Designing an antibody against a Bacillaceae phage protein

The target is a phage protein from Bacillaceae: MRVLVPKKVAEALDYHKEICKGMSPDTIDMILMSIPFSTVHGHALVLKQFAKQKPTLYLQAIANDYEPIVDIEEEVEQMLTDWLNKKYVDDEKTDVKNFARVVTNHIKQKL

The starting antibody Fv, with its heavy chain (HC) and light chain (LC) each numbered sequentially, is: VH: QVQLQQSGPELVKPGASVKISCKASGYTFTDYSISWVKQRPGEGPEWIGRIAPEEGDTSSTGKFKDKATLTADKSSNTAYIHLSSLTSEDSAVYFCAREKDYGALDYWGQGTTLTVSS VL: DIQMTQSPASLSASVGEAVTITCRLSENGHNFVAWYQQKQGKSPQLLVYRASHLGEGVPSRFSGSGSGTQFSLKINSLQPEDFGTYYCQHYNFGVSTFGGGTKLEIK

All structures and binding outcomes here are computed predictions, with no affinity measurements behind them.

Q: Would HC Tyr32Pro, Ser33Asn, Ala52Gly and Tyr102Phe hurt how the starting antibody, our first parent, sticks to the target?

A: Yes, they are predicted to hurt badly. In the parent, HC Ser33 hydrogen-bonds to target His41, while HC Tyr102 hydrogen-bonds to target His16 and rests against Ile19. Phenylalanine lacks tyrosine's hydroxyl, and proline and glycine alter backbone flexibility, but this design cannot be placed reliably, so the cause stays open.

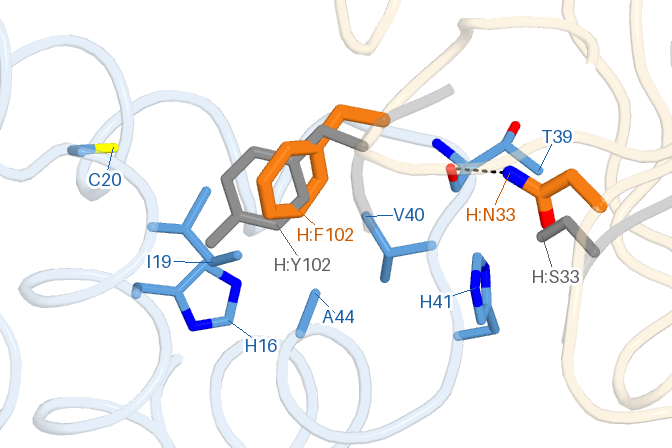
HC Tyr102Phe and Ser33Asn near target His16, Ile19 and His41, with old side chains gray, new ones orange and target residues blue. Throughout, dashed lines are the polar contacts of just the one model drawn; the text follows the consensus of the predictions, so the two can differ.

Q: Are HC Glu54Met, HC Asp101Glu and LC Phe93Tyr likely to make the binder stickier?

A: No, binding is likely about unchanged, and the parent stays. HC Met54 covers target Leu45 as glutamate did. The longer HC Glu101 trades a hydrogen bond with target Tyr15 for packing and leaves Ile19. LC Tyr93 keeps target Ile35 and Val40, exchanging Ile31 and Ser38 for Ala44. These trades may roughly cancel.

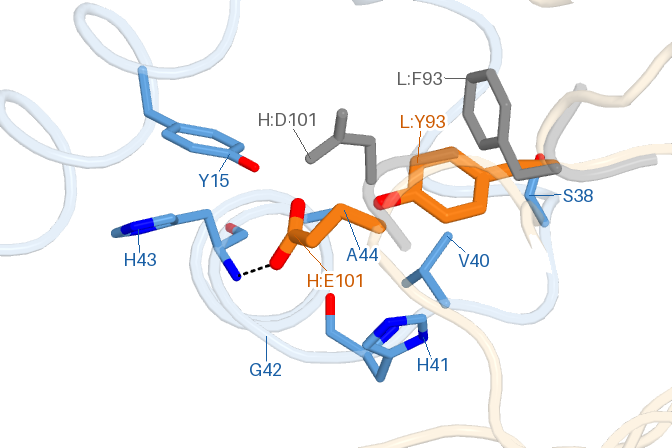
LC Phe93Tyr and HC Asp101Glu near target Tyr15, Val40 and Ala44.

Q: Are HC Tyr32Lys, Ile51Leu and Tyr102Arg deleterious to binding?

A: Yes, they are predicted to be deleterious. HC positions 32 and 51 have little target contact before or after. HC Arg102 still reaches target Ile19 but loses His16, and packing at target Thr39 and Ile35 also thins. A positive charge may sit poorly in these largely hydrophobic surroundings.

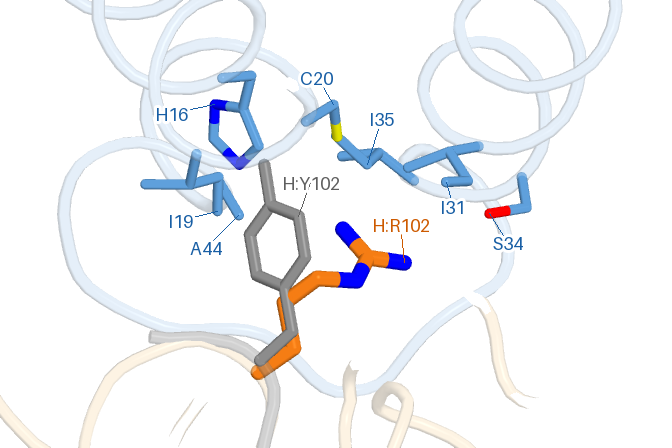
HC Tyr102Arg near target His16, Ile19 and Ile35.

Q: Would HC Tyr32Trp, Asp57Gly and Tyr102His hurt binding?

A: Yes, a large loss is predicted. HC Asp57 lies against target Thr39 and forms a salt bridge with Lys48; glycine, with no side chain, gives up the bridge and most of the packing. HC His102 touches target His16 but loses the hydrogen bond and Ile19. HC Trp32 only grazes target His41, like the tyrosine. Losing polar anchors in two loops plausibly explains the drop.

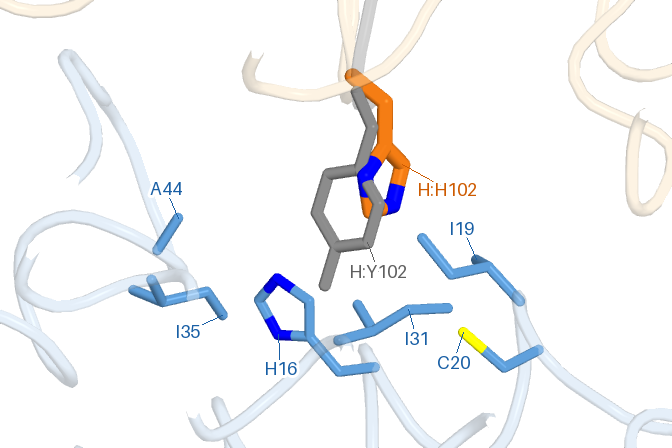
HC Tyr102His near target His16 and Ile19.

Q: Are HC Ala52Gln, HC Tyr102Val and LC His30Thr likely to make the binder stickier?

A: No, it likely binds about as well, so we keep the parent. HC Val102 loses target His16 and only brushes Ile19, and LC Thr30 keeps target Met23 but drops Thr27. Meanwhile HC Gln52 reaches target His41, and HC Asp57 and Ser59 gain hydrogen bonds to target Thr39. These gains may compensate; in this combination, at least, HC Tyr102 is replaceable.

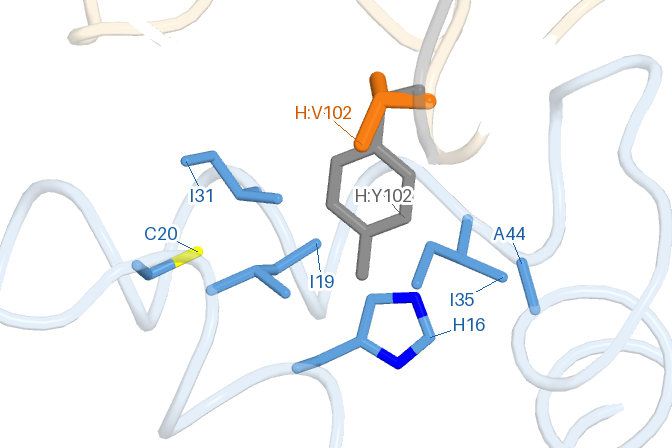
HC Tyr102Val near target His16, Ile19 and Ile31.

Q: Are HC Asp31Leu, Ser33Trp and Asp57Gln, with LC Phe32Met, deleterious to binding?

A: Yes, severely so in the model. The binder shifts on the target. Bulky HC Trp33 engages target Thr39 in place of His41, and neutral HC Gln57 loses the Lys48 salt bridge. LC Phe32 covers target Ile19, Met23 and Ile31 in the parent, whereas methionine just skims Ile19. HC Leu31 gains target Leu45, apparently too little to offset all this.

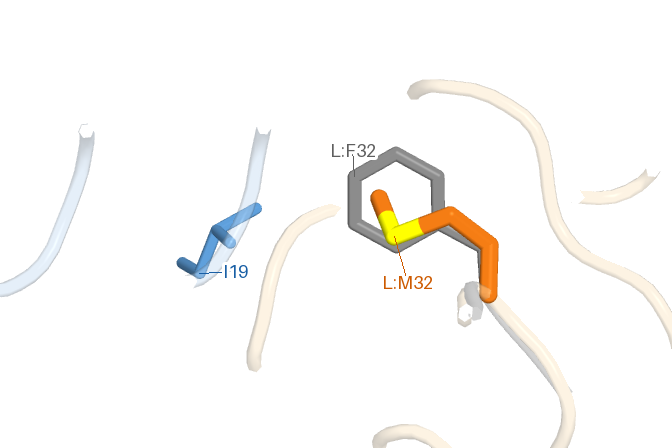
LC Phe32Met near target Ile19, with the parent overlaid on the new pose.

Q: Would HC Tyr32Thr, Glu54Gln and Tyr102Phe, with LC Arg50Phe, hurt binding?

A: Yes, they are predicted to hurt. Packing survives: HC Gln54 keeps target Leu45, LC Phe50 keeps target Ile19, and HC Thr32 settles against target His41. HC Phe102 even adds target Ile31, but loses the hydrogen bond to His16. That bond may contribute, although the valine design manages without it, so the contacts give only a partial explanation.

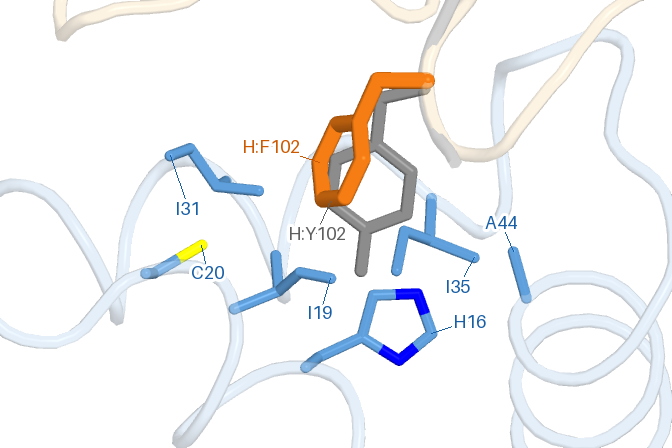
HC Tyr102Phe near target His16, Ile19 and Ile31.

Q: Are HC Thr28Ser, HC Thr58Leu and LC His30Leu likely to make the binder stickier?

A: No, likely less sticky, and the contacts do not show why. HC position 28 stays off the target, HC Leu58 keeps the backbone hydrogen bond to target Thr39, and LC Leu30 meets target Met23 and Thr27 just as histidine does.

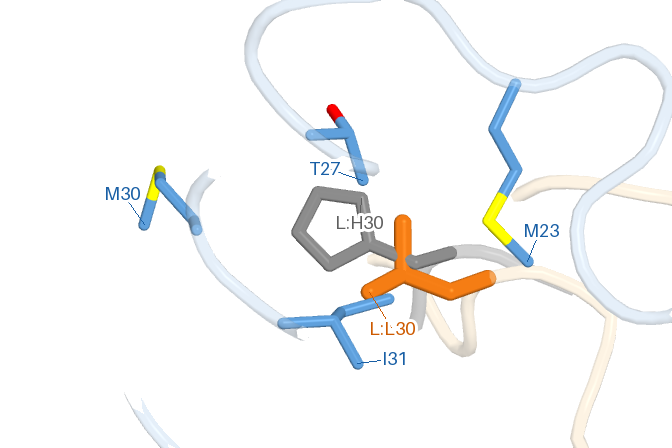
LC His30Leu near target Met23 and Thr27.

Q: Are HC Glu55Ile, LC Asn31Ile and LC Phe93Ala deleterious to binding?

A: No, they are predicted to be advantageous, and this design becomes the parent. HC Ile55 gives up a salt bridge to target Lys48 but offers Leu45 a hydrophobic partner. LC Ile31 rests on target Met23, which asparagine hardly reaches. HC Ser59 gains a backbone hydrogen bond to target Thr39. Together these may outweigh the losses: LC Ala93 abandons phenylalanine's hydrophobic contacts, and HC Asp101 lets go of target Ile19 and His41.

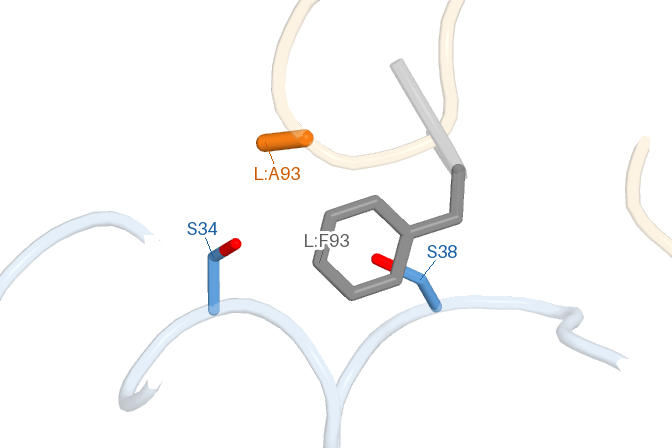
LC Phe93Ala near target Ser34 and Ser38, with the earlier binder overlaid on the new pose.

Q: Would HC Ile55His, HC Asp101Glu and LC Arg50His hurt the new parent's binding?

A: Yes, they are predicted to hurt greatly. The parent's three residues meet target Leu45, Tyr15 and Ile19, respectively, but no dependable pose emerges to show their replacements' contacts. HC Asp101Glu appears earlier in a neutral design, which points tentatively to the histidines or the combination.

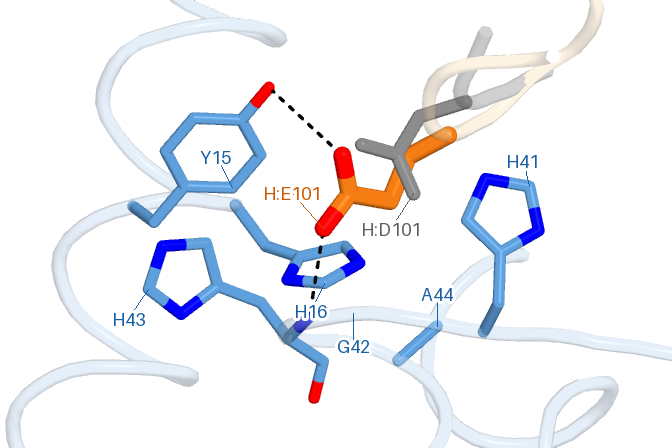
HC Asp101Glu near target Tyr15 and His41.

Q: Are HC Ala52Tyr, Ile55Ala and Thr58His likely to make the binder stickier?

A: No, weaker binding is expected. The large HC Tyr52 reaches target His41 and Leu45, but HC Ala55 and Glu54 both lose Leu45, and HC Ser33 stops packing against His41. HC His58 also loses the backbone hydrogen bond to target Thr39. The new ring may simply displace its neighbours' contacts.

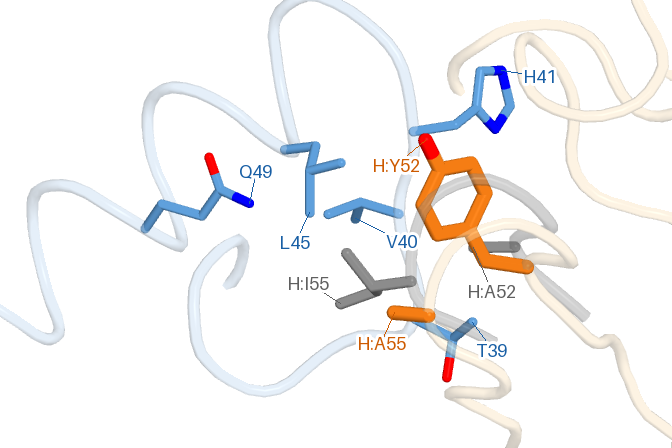
HC Ala52Tyr and Ile55Ala near target His41 and Leu45.

Q: Are LC Ile31Leu, Arg50Lys and Tyr91Thr deleterious to binding?

A: Yes, they are predicted to be strongly deleterious. LC Leu31 still meets target Met23. LC Lys50 hydrogen-bonds to the backbone of target Ile19 instead of packing against it, and LC Thr91 loses a faint touch on target Ser38. Such modest changes hardly explain so large a drop; LC Tyr91 might support the binder's own loops.

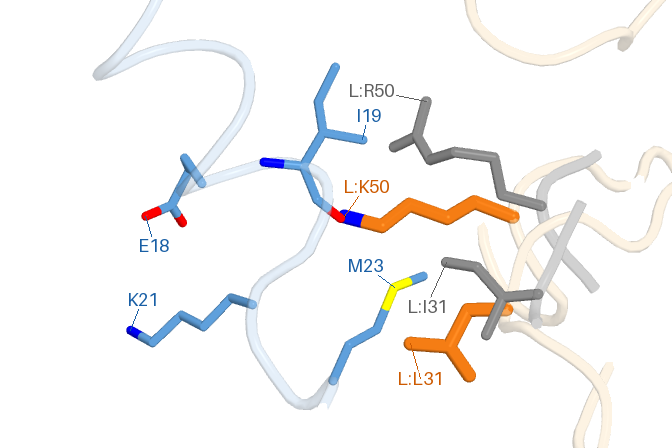
LC Arg50Lys and Ile31Leu near target Ile19 and Met23.

Q: Would HC Glu99Gln, HC Tyr102Arg and LC Gly94Asn hurt binding?

A: Yes, the model expects a steep decline and finds no trustworthy pose. In the parent, HC Glu99 makes a backbone hydrogen bond with target His41, LC Gly94 grazes target Ser38, and HC Tyr102 spans target His16, Ile19 and Ile31. Both designs with HC Arg102 fare worse, consistent with charge being unwelcome there, though neither isolates it.

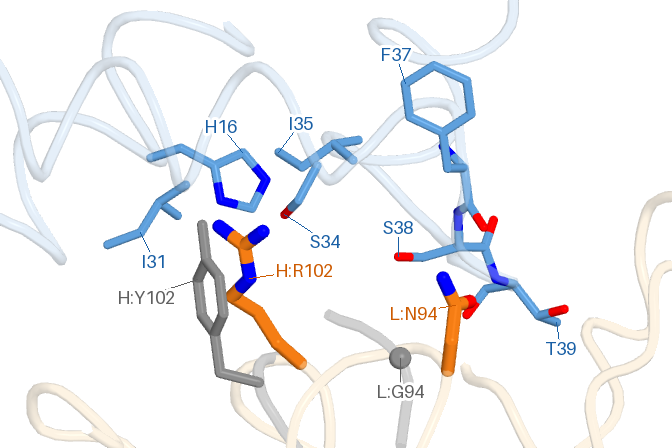
HC Tyr102Arg and LC Gly94Asn near target His16, Ile31 and Ser38, with the variant overlaid on the parent's pose.

Q: Are HC Arg50Met, Ile55Leu, Asp101Tyr and Tyr102His likely to make the binder stickier?

A: No, likely far less sticky. They replace the parent's partners for target Thr39, Leu45, Tyr15 and His16 all at once. Two adjacent hydrogen-bonding side chains in the third HC loop change, which could be costly, but the pose is too uncertain to tell.

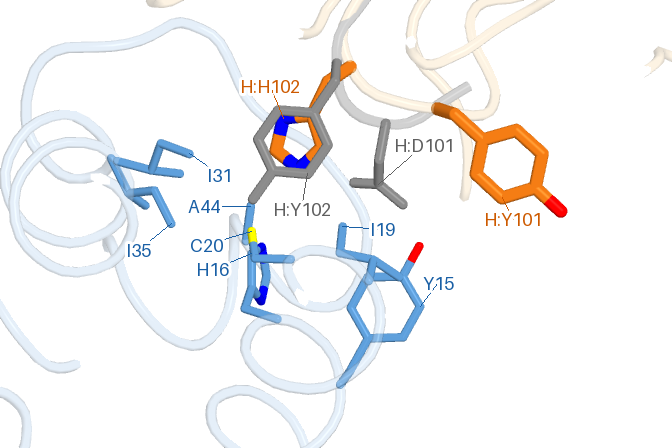
HC Tyr102His and Asp101Tyr near target Tyr15, His16 and Ile19.

Q: Are HC Ile55Glu, HC Asp57Phe, LC Phe32Leu and LC Tyr91Leu deleterious to binding?

A: Yes, heavily so by prediction, and no convincing pose is found. HC Phe57 cannot form the salt bridge with target Lys48, and LC Leu32 offers less surface for target Met23 and Ile31. Both are plausible causes, as is losing LC Tyr91, since earlier designs altering these positions also fall sharply.

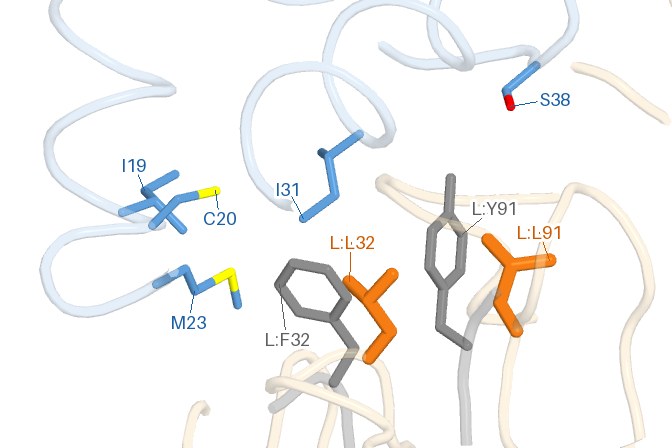
LC Phe32Leu and Tyr91Leu near target Met23, Ile31 and Ser38.

Q: Would HC Ile55Glu, LC Ile31Pro and LC Ala93Phe hurt binding?

A: No, likely no real effect, and the parent stands. HC Glu55 keeps target Leu45 and hydrogen-bonds to Gln49, so glutamate itself seems tolerable here. LC Pro31 maintains the contact with target Met23. The restored LC Phe93 lies against target Met30, Ile31 and Ser34, while LC His30 loses target Thr27.

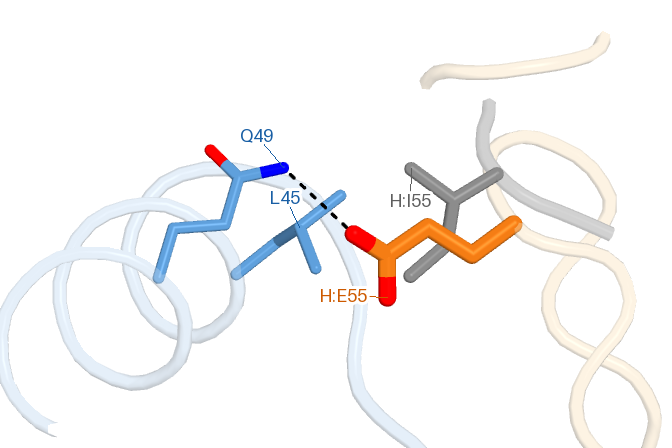
HC Ile55Glu near target Leu45 and Gln49.

Q: Are HC Ser33Thr and LC His30Leu, Ile31Pro and Ala93Phe likely to make the binder stickier?

A: Yes, likely stickier, and all four are carried forward. HC Thr33 preserves serine's hydrogen bonds to target His41, and its extra methyl probably accounts for new packing against Thr39 and Val40. HC Tyr32 closes on target His41, though HC Glu99 loses its bond there. LC Leu30 retains only target Ile31, while LC Pro31 and Phe93 make the same contacts as in the previous design. Compared with that design, the gain could come from HC Thr33, LC Leu30 or keeping HC Ile55.

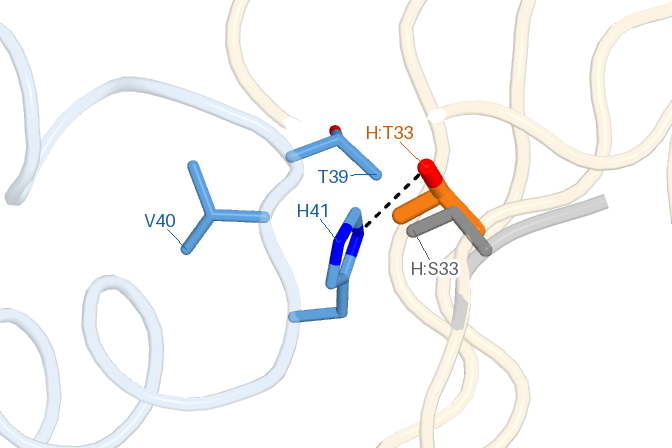
HC Ser33Thr near target Thr39, Val40 and His41.

This is the best design overall, with a confidently modelled interface and better predicted binding than the start. Its net mutations are HC Ser33Thr, HC Glu55Ile, LC His30Leu and LC Asn31Pro: VH: QVQLQQSGPELVKPGASVKISCKASGYTFTDYTISWVKQRPGEGPEWIGRIAPEIGDTSSTGKFKDKATLTADKSSNTAYIHLSSLTSEDSAVYFCAREKDYGALDYWGQGTTLTVSS VL: DIQMTQSPASLSASVGEAVTITCRLSENGLPFVAWYQQKQGKSPQLLVYRASHLGEGVPSRFSGSGSGTQFSLKINSLQPEDFGTYYCQHYNFGVSTFGGGTKLEIK

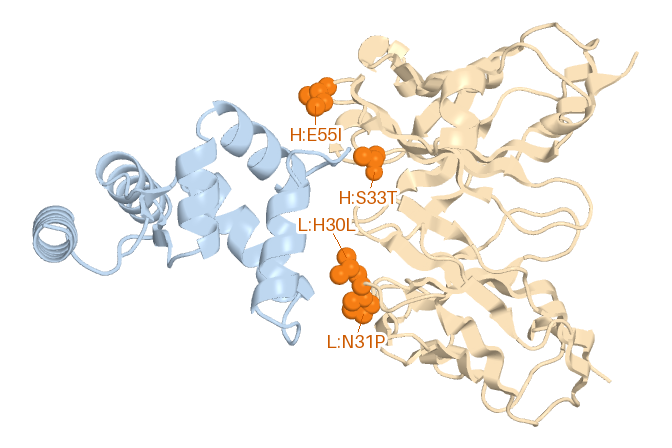
The final complex, with the target pale blue, the binder pale orange and side chains that differ from the start as orange spheres.

What does this target want? Along its Thr39 to His41 loop, the predictions favor a small hydroxyl side chain at HC 33, Arg at HC 50, and backbone hydrogen bonds from HC Thr58 and Ser59. They favor Asp at HC 57 for target Lys48, and a side chain long enough to reach target Leu45 at HC 55, either isoleucine or glutamate. HC Asp101 and Tyr102 supply hydrogen bonds to target Tyr15 and His16, although each is replaced in a neutral design.

Over the target's hydrophobic Ile19, Met23, Met30 and Ile31, the predictions favor LC Phe32 and Arg50, with a nonpolar residue at LC 31. LC 93 accepts a ring or alanine, depending on its companions. The predictions discourage bulk at HC 33, arginine or histidine at HC 102, and replacing HC Asp57 or LC Phe32, Arg50 or Tyr91. Because every design combines mutations, these preferences remain inferences.